How does a small protein grip a surface where greasy side chains, acidic groups and exposed backbone lie side by side? Covering the greasy parts releases water, but each polar group buried along the way needs a new partner. That is the problem this Arthrobacter ATPase poses for a minibinder. Every structure and change in binding here is predicted, not measured.

Our target is: MSASLFSHAAAPDPDEGTPGAGASVPDVVATRQVPRDPEEAFNGFTDYLHLWWPEDLTDFGEGTHAEFEGGVLTETGPDGEMAVWATVRTREPNTLLELEWVAGQDPRFPTEVRVDFAPAADGSTLVTLRHSGLDRLADAAREYDRLQSEWEQILERYARFMGAR

Our starting binder is: RRRAGPEFRLNARRIARQRVGETELFIFRVTVPAGDEYYLVRVGWVVFPRPTEREARALFEEHVAALRQ

Modelled complex:
């Protein structure tokens, strides 16, 4: 069972439709098709993240190493310091990965990242990433703009690693 | 080119490690920005948060024992 990184601390309930200071913010969605079957695409995402994740979108920069250590997504810097980016809430091999996400934001308000791996008729895989819960974040509109740009860069690197043009 | 805001970083250390068959187990001590600590007991792909090291180590040993049966 995966639990929240702050399961002992209450987080605001974002699904009540109560407006904070403004309108709700949409989810970030990024999609890539990769020329690999779903098992290869899933394993490329979970087992080889350190080979394709953009170095400038990390906590420690040059020489850093980010990986899934099972249900915990961590980054270890070149001097051995370590940070937690996320924990795994759901893992359905070859099909679905759901993460409780805290990297780059106030960790008292975790958000969700869902990655779907859907087979295409030609044997390739459609990989769709959705980052939701952004209404929980301070300055949610700015965070949306930042995350939209960052996830496009991240998935582009992943897709190129997996052989997409 | 680093991510903004080290004040939001969840710093961690591994404080226990075991492998039983194909299953890796860790305890991570996690420090939140305010200085409080909590613990993640990782059993393969499943994660159990615990508020104290004692509770985390008890759960860790329970899983190690269960996996060895």
């Amino acid at each position: 069972m995966s639990a929240s990184l702050f399961s002992h601390a209450a987080a605001p309930d974002p699904d009540e439709g109560t407006p904070g200071a403004g309108a709700s913010v949409p989810d970030v969605v990024a999609t890539r098709q990769v020329p690999r079957d779903p098992e290869e695409a899933f394993n490329g995402f979970t087992d080889y993240l350190h080979l394709w994740w953009p170095e400038d979108l990390t906590d420690f920069g040059e020489g850093t190493h980010a990986e899934f250590e099972g249900g915990v997504l961590t980054e270890t810097g070149p001097d051995g310091e370590m940070a937690v980016w996320a924990t795994v809430r759901t893992r359905e091999p070859n099909t679905l990965l759901e993460l409780e996400w805290v990297a780059g934001q106030d960790p008292r308000f975790p958000t969700e990242v869902r990655v779907d791996f859907a087979p295409a008729a030609d044997g390739s895989t459609l990989v769709t990433l959705r980052h939701s819960g952004l209404d929980r974040l301070a300055d949610a509109a700015r965070e949306y703009d930042r995350l939209q740009s960052e996830w496009e860069q991240i998935l582009e690197r992943y897709a190129r690693f997996m052989g997409a043009r | 080119r680093r991510r903004a805001g080290p004040e939001f970083r969840l710093n961690a250390r591994r404080i226990a490690r075991q492998r039983v068959g194909e299953t890796e187990l860790f305890i991570f001590r996690v420090t939140v920005p305010a200085g409080d600590e909590y613990y993640l007991v990782r059993v393969g792909w499943v994660v159990f948060p615990r508020p104290t090291e004692r509770e985390a180590r008890a759960l860790f040993e329970e899983h190690v024992a269960a996996l060895r049966q």

Each step edits the template, meaning the best design so far, and is judged against it.

Do p.Trp45Ser and p.Pro49Ser strengthen the binder's hold? No, predicted binding gets much weaker, and no reliable pose emerges. The binder's loop residue Trp45 lies against target Phe68, Gly70, Val88 and Arg91, while its Pro49 only grazes the target. Losing the broad ring is the likelier cause.

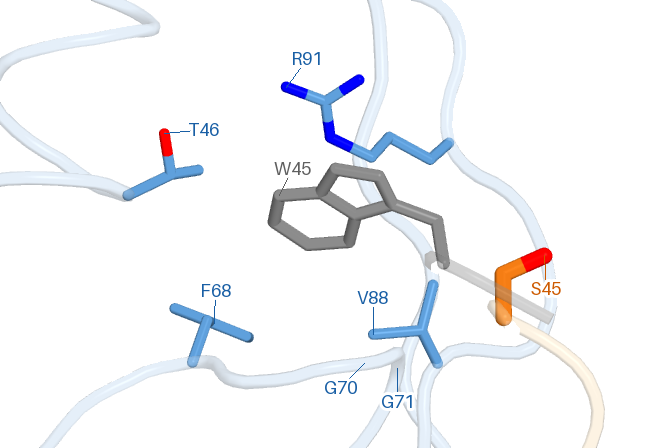
The p.Trp45Ser edit near target Phe68, Val88 and Arg91, with the old side chain gray, the new one orange and target residues blue. Throughout, dashed lines are the polar contacts of just the one model drawn; the description keeps to bonds found in a majority of the models.

Are p.Leu10Phe and p.Pro33Phe expected to enhance affinity or reduce it? To reduce it sharply. Both binder loop positions touch target Pro107, and Leu10 also makes a backbone hydrogen bond with target Val84. The rings may crowd this patch, but the variant's placement is too uncertain to tell.

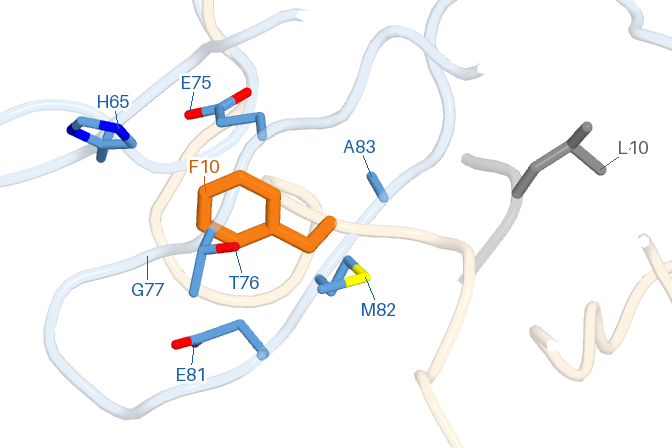
The p.Leu10Phe edit laid onto the template's pose, with target Glu81, Met82 and Ala83.

Would you say p.Arg1Met with p.Leu10Gln pushes affinity up or down? Up, by prediction, and this becomes the template. Binder Met1 only brushes target Asp56, where arginine rested. Binder Gln10 keeps the backbone bond and the contacts with target Val102 and Pro107, trading Phe6 for packing against Val84. The binder's Leu40 also reaches target Val84 and Thr87, so the gain may reflect a broader resettling.

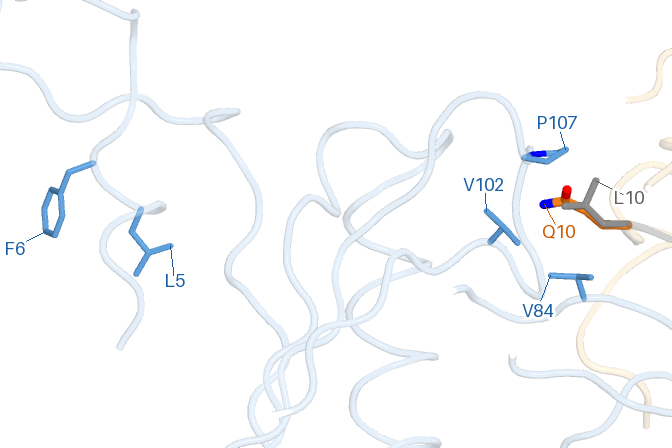
The p.Leu10Gln edit among target Phe6, Val84, Val102 and Pro107.

Do p.Ala4Gly and p.Val47Ala reduce affinity? Yes, computed affinity falls steeply. Binder position 4 lets go of target Gly104. On the binder's fourth strand, Ala47 keeps target Thr87 but loses Gly71 and Val72, and nearby Trp45 slips off target Phe68 and Val88. Valine's branches may both fill space and support that loop.

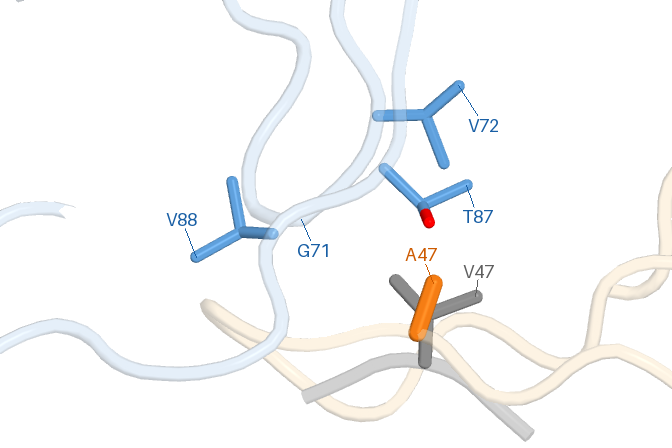
The p.Val47Ala edit beside target Gly71, Val72 and Thr87.

Do p.Met1Asn and p.Leu40Ser tighten the grip? No, modelled binding is far weaker, with no dependable pose. Binder Met1 makes little contact in this template, whereas Leu40, on the third strand, covers target Val84 and Thr87. A small polar serine probably cannot replace that cover, though asparagine may share the blame.

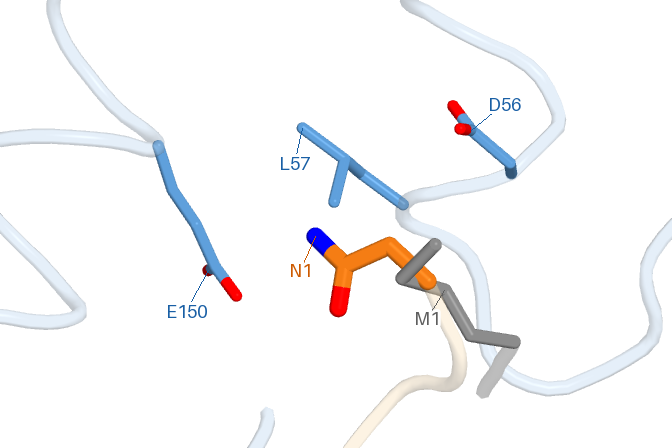
The p.Met1Asn edit near target Asp56, Leu57 and Glu150.

Should we expect p.Phe28Ser with p.Val47Tyr to enhance or reduce affinity? A large reduction is expected, and the binder's position becomes uncertain. Its Phe28, on the second strand, rests on target Val72 and Met82, and its Val47 meets the same valine. Plausibly one edit leaves a hollow while the other overfills a snug space.

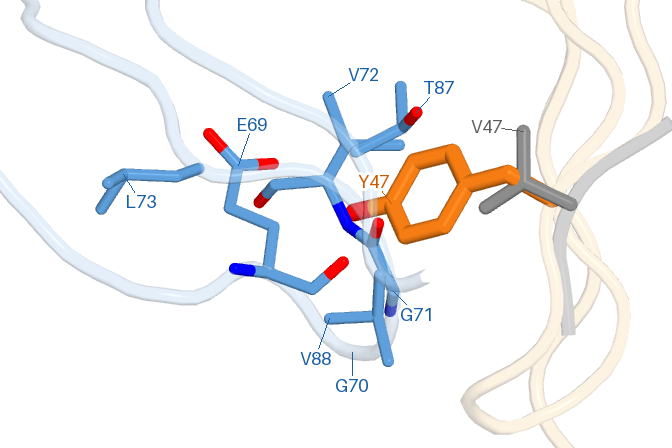
The p.Val47Tyr edit laid onto the template's pose, with target Gly71, Val72 and Thr87.

Which way do you think p.Trp45Gln and p.Val47Gln move affinity? Far down, the prediction says, with no trustworthy pose. These binder positions cover adjoining surface that includes target Phe68, Val72 and Val88. Glutamine's amide is costly to take out of water, and probably finds little compensation here.

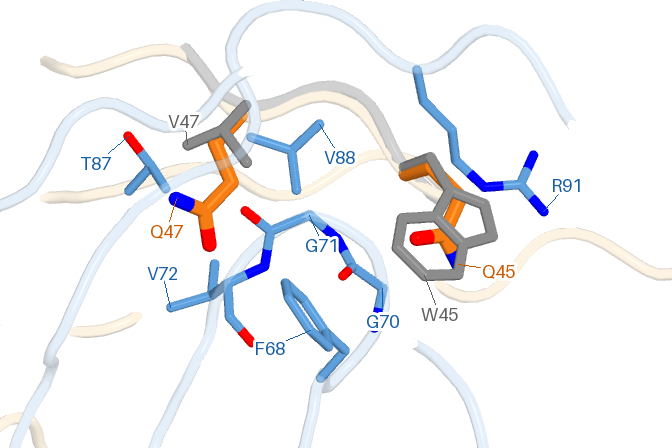
The p.Trp45Gln and p.Val47Gln edits laid onto the template's pose, with target Phe68, Val72 and Val88.

Do p.Arg42Lys and p.Trp45Lys lower affinity? Yes, predicted affinity drops greatly, and the complex cannot be placed reliably. Binder Arg42 hydrogen-bonds to the backbone of target Glu69, and lysine at least preserves its charge. The other edit looks harsher, replacing a ring with a positive charge beside target Arg91.

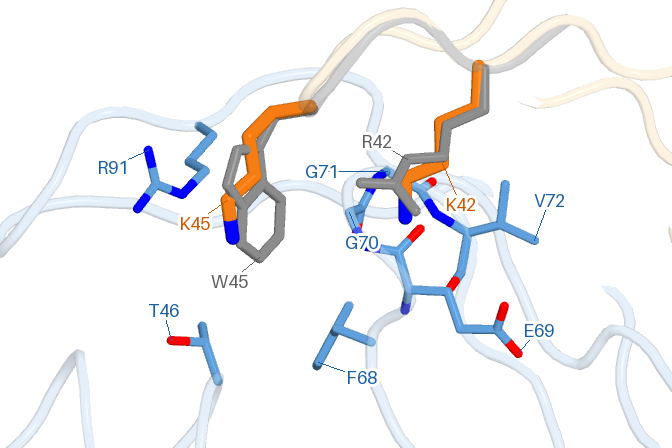
The p.Arg42Lys and p.Trp45Lys edits laid onto the template's pose, with target Phe68, Glu69 and Arg91.

Do p.Arg3Gly and p.Pro49Gln strengthen binding? Yes, predicted binding improves, and both edits join the template. Binder position 3 gives up its contact with target Thr58, while position 49 now just skims target Leu5. Those contacts do not explain the gain. Perhaps glycine lets the opening loop turn more freely, or the fourth strand benefits from losing proline.

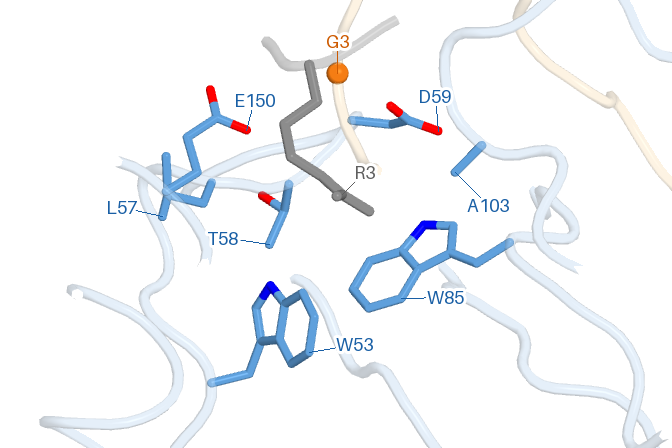
The p.Arg3Gly edit near target Leu57, Thr58 and Asp59.

Is p.Trp45Gln with p.Gln49Met likely to enhance or reduce affinity? It is expected to reduce it severely, leaving no credible pose. Binder Gln49 hardly meets the target, so suspicion again falls on removing the ring from target Phe68, Gly70, Val88 and Arg91.

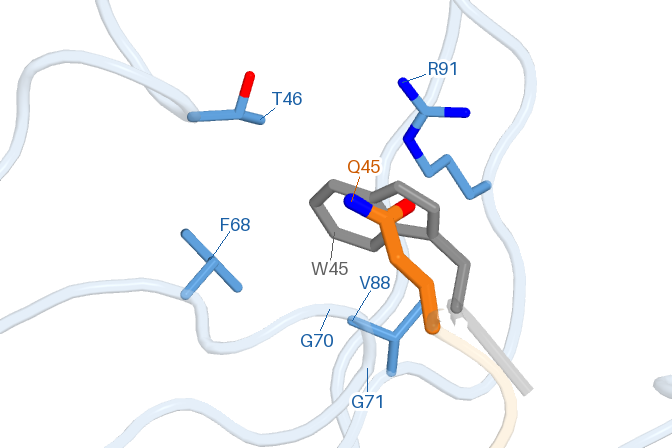
The p.Trp45Gln edit laid onto the template's pose, with target Phe68, Val88 and Arg91.

What is your guess for p.Gln10Leu with p.Arg42Ser, up or down? Computed affinity goes up, and the template takes both. Binder Leu10 gives up glutamine's hydrogen bond to the backbone of target Gln105, but offers a nonpolar match to Val84, Val102 and Pro107. Binder position 42 leaves target Glu69 and Val72 and bonds to the backbone of Gly71. The binder's Arg9 also gains a salt bridge with target Asp59. Any of these could contribute.

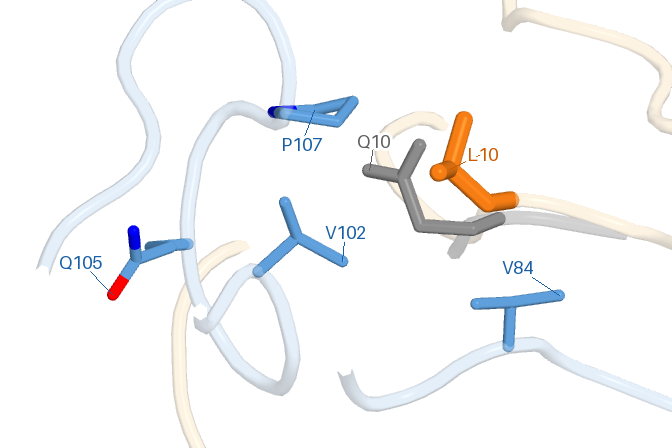
The p.Gln10Leu edit among target Val84, Val102, Gln105 and Pro107.

Do p.Arg2Met and p.Trp45Phe reduce affinity? No, modelled affinity seems steady, and the template stays. Binder Met2 loses a hydrogen bond to the backbone of target Asp56 but picks up Trp53 and Trp101. Binder Phe45 keeps target Gly70 and Arg91 while losing Phe68 and Val88. A smaller ring may suffice, or methionine may offset its cost.

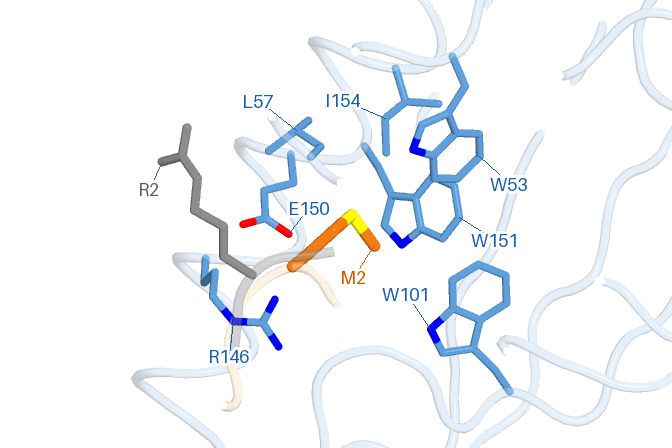
The p.Arg2Met edit beside target Trp53, Leu57 and Trp101.

Do p.Arg9Ser and p.Phe26His improve the hold? No, predicted binding weakens. Binder Ser9 loses arginine's salt bridge to target Asp59 and its packing against Phe60 and Ala83, a reminder that arginine offers a long carbon stem as well as charge. Binder His26 keeps target Glu69 but loses Gly70, which may add to the cost.

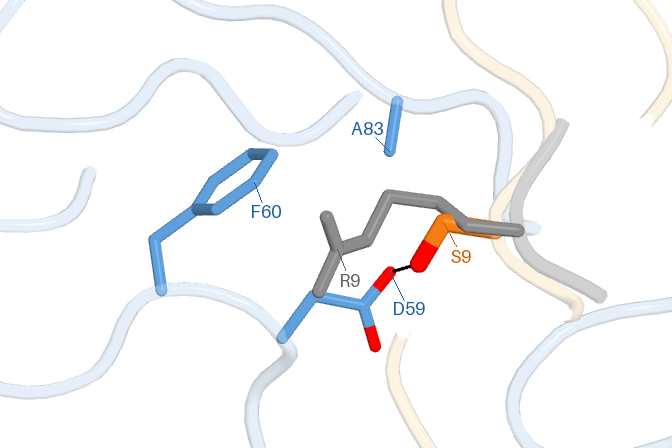
The p.Arg9Ser edit beside target Asp59, Phe60 and Ala83.

Are p.Arg2Ala and p.Phe8Tyr expected to enhance or reduce affinity? Neither, so we keep the template. Binder Ala2 sheds arginine's contacts and merely grazes target Glu150. Binder Tyr8 stays on target Asp106 and Pro107 and adds Gln105. Arginine's hydrogen bonds may be worth little here, as often happens where water competes.

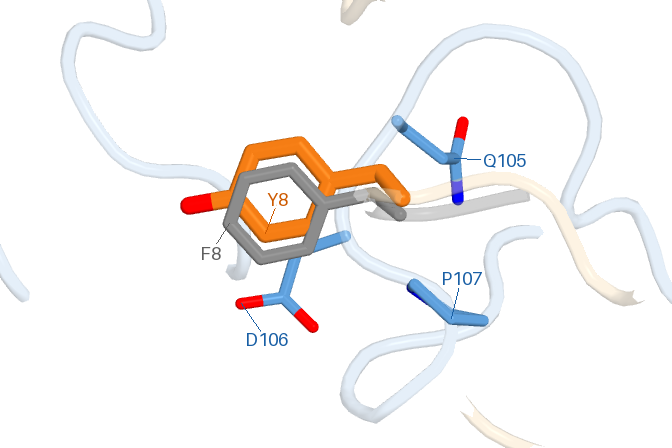
The p.Phe8Tyr edit beside target Gln105, Asp106 and Pro107.

Where would you expect p.Met1Phe and p.Val30Ile to push affinity? In neither direction, by prediction, and they are not kept. In this template, binder Met1 nestles among target Trp53, Trp101, Trp151 and Ile154. Phenylalanine keeps the first two but shifts toward target Trp85 and Thr58, apparently an even trade. Binder position 30 scarcely reaches target Val84 either way.

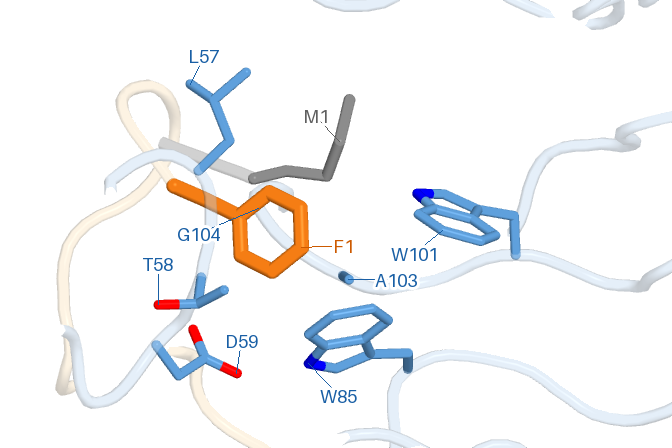
The p.Met1Phe edit among target Leu57, Thr58, Trp85 and Trp101.

Do p.Ala12Phe and p.Phe26His decrease affinity? Yes, computed affinity plunges. On the binder's first strand, Phe12 touches more of the target, including Val72, Thr74 and Val84, yet loses alanine's backbone hydrogen bond with target Met82. Binder His26 again loses target Gly70. Since that histidine also appears in a milder setback, the bulky ring is the likelier culprit, perhaps prying the paired strands apart.

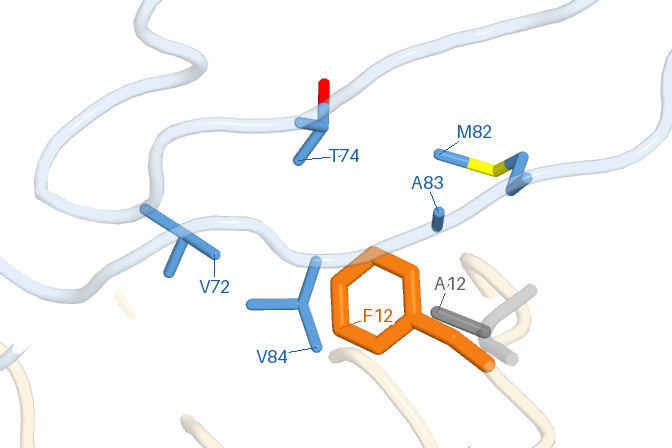
The p.Ala12Phe edit among target Val72, Thr74, Met82 and Val84.

Do p.Arg2Ser and p.Phe8Tyr strengthen the hold? No, predicted binding stays roughly level, and the template is unchanged. Binder Ser2 exchanges arginine's contacts for hydrogen bonding with target Glu150, while binder Tyr8 sits on target Asp106 and Pro107 as phenylalanine does. Position 2 again looks accommodating.

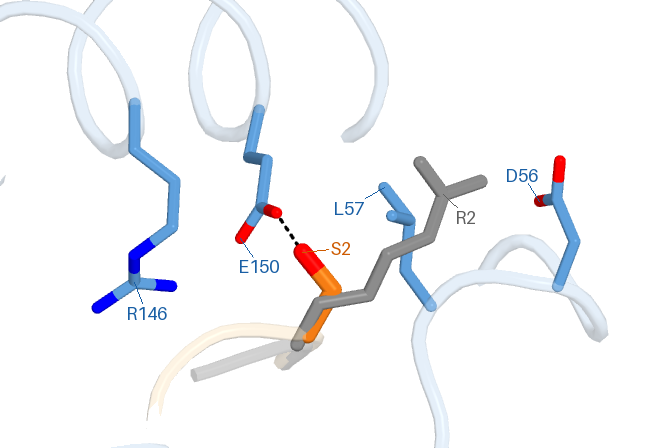
The p.Arg2Ser edit near target Asp56, Arg146 and Glu150.

Is p.Phe28Ala with p.Trp45Tyr expected to be enhancing or reducing? It is expected to reduce affinity. Binder Ala28 no longer reaches target Glu69, Val72, Thr74 or Met82. Binder Tyr45 holds target Gly70 and Arg91, just as the tolerated phenylalanine does. That points toward the missing ring at position 28, although tyrosine's hydroxyl could also matter.

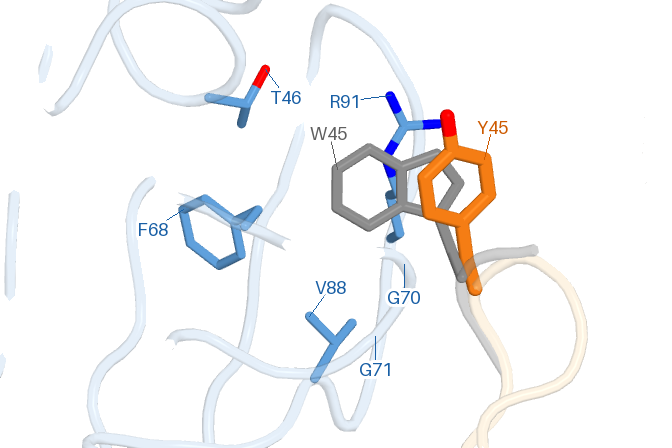
The p.Trp45Tyr edit near target Phe68, Gly70, Val88 and Arg91.

The best design is therefore the template from the eleventh step, predicted to bind far better than the start. It carries p.Arg1Met, p.Arg3Gly, p.Arg42Ser and p.Pro49Gln, with leucine back at position 10.

Its sequence is: MRGAGPEFRLNARRIARQRVGETELFIFRVTVPAGDEYYLVSVGWVVFQRPTEREARALFEEHVAALRQ

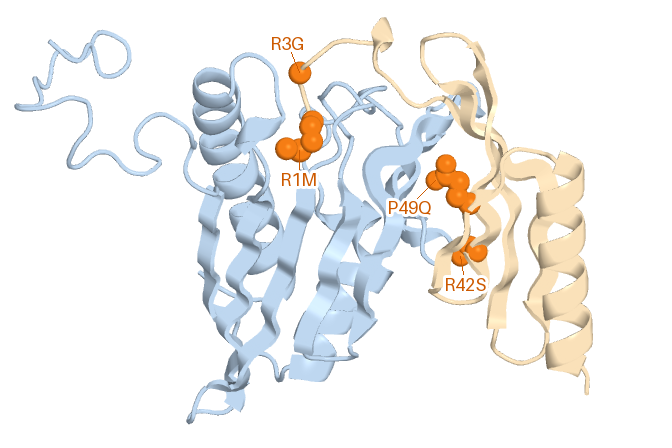
The final complex, with the target pale blue, the binder pale orange and side chains that differ from the start as orange spheres.

So what does this target want? Because the edits come in pairs, each position's role is an inference. The predictions favor a nonpolar binder face around target Val72 and Met82, built from Phe28, Leu40 and Val47. Beside it they favor an aromatic ring at binder position 45, where tryptophan reaches target Phe68 and Val88. They also favor backbone pairing, with a small Ala12 in the binder opposite target Met82, and binder Leu10 opposite target Val84, though glutamine also fits there.

Around this core, the favored binder offers Arg9 to target Asp59, Ser42 to the backbone of target Gly71, and methionine or phenylalanine at position 1 to the target's tryptophan cluster, with a flexible glycine two residues along. Binder position 2 accepts varied side chains, and position 8 takes phenylalanine or tyrosine. The predictions argue against serine, glutamine or lysine at binder position 45, against shrinking positions 9, 28, 40 or 47, and against bulky rings at 10, 12 or 47, even when a ring touches more of the target.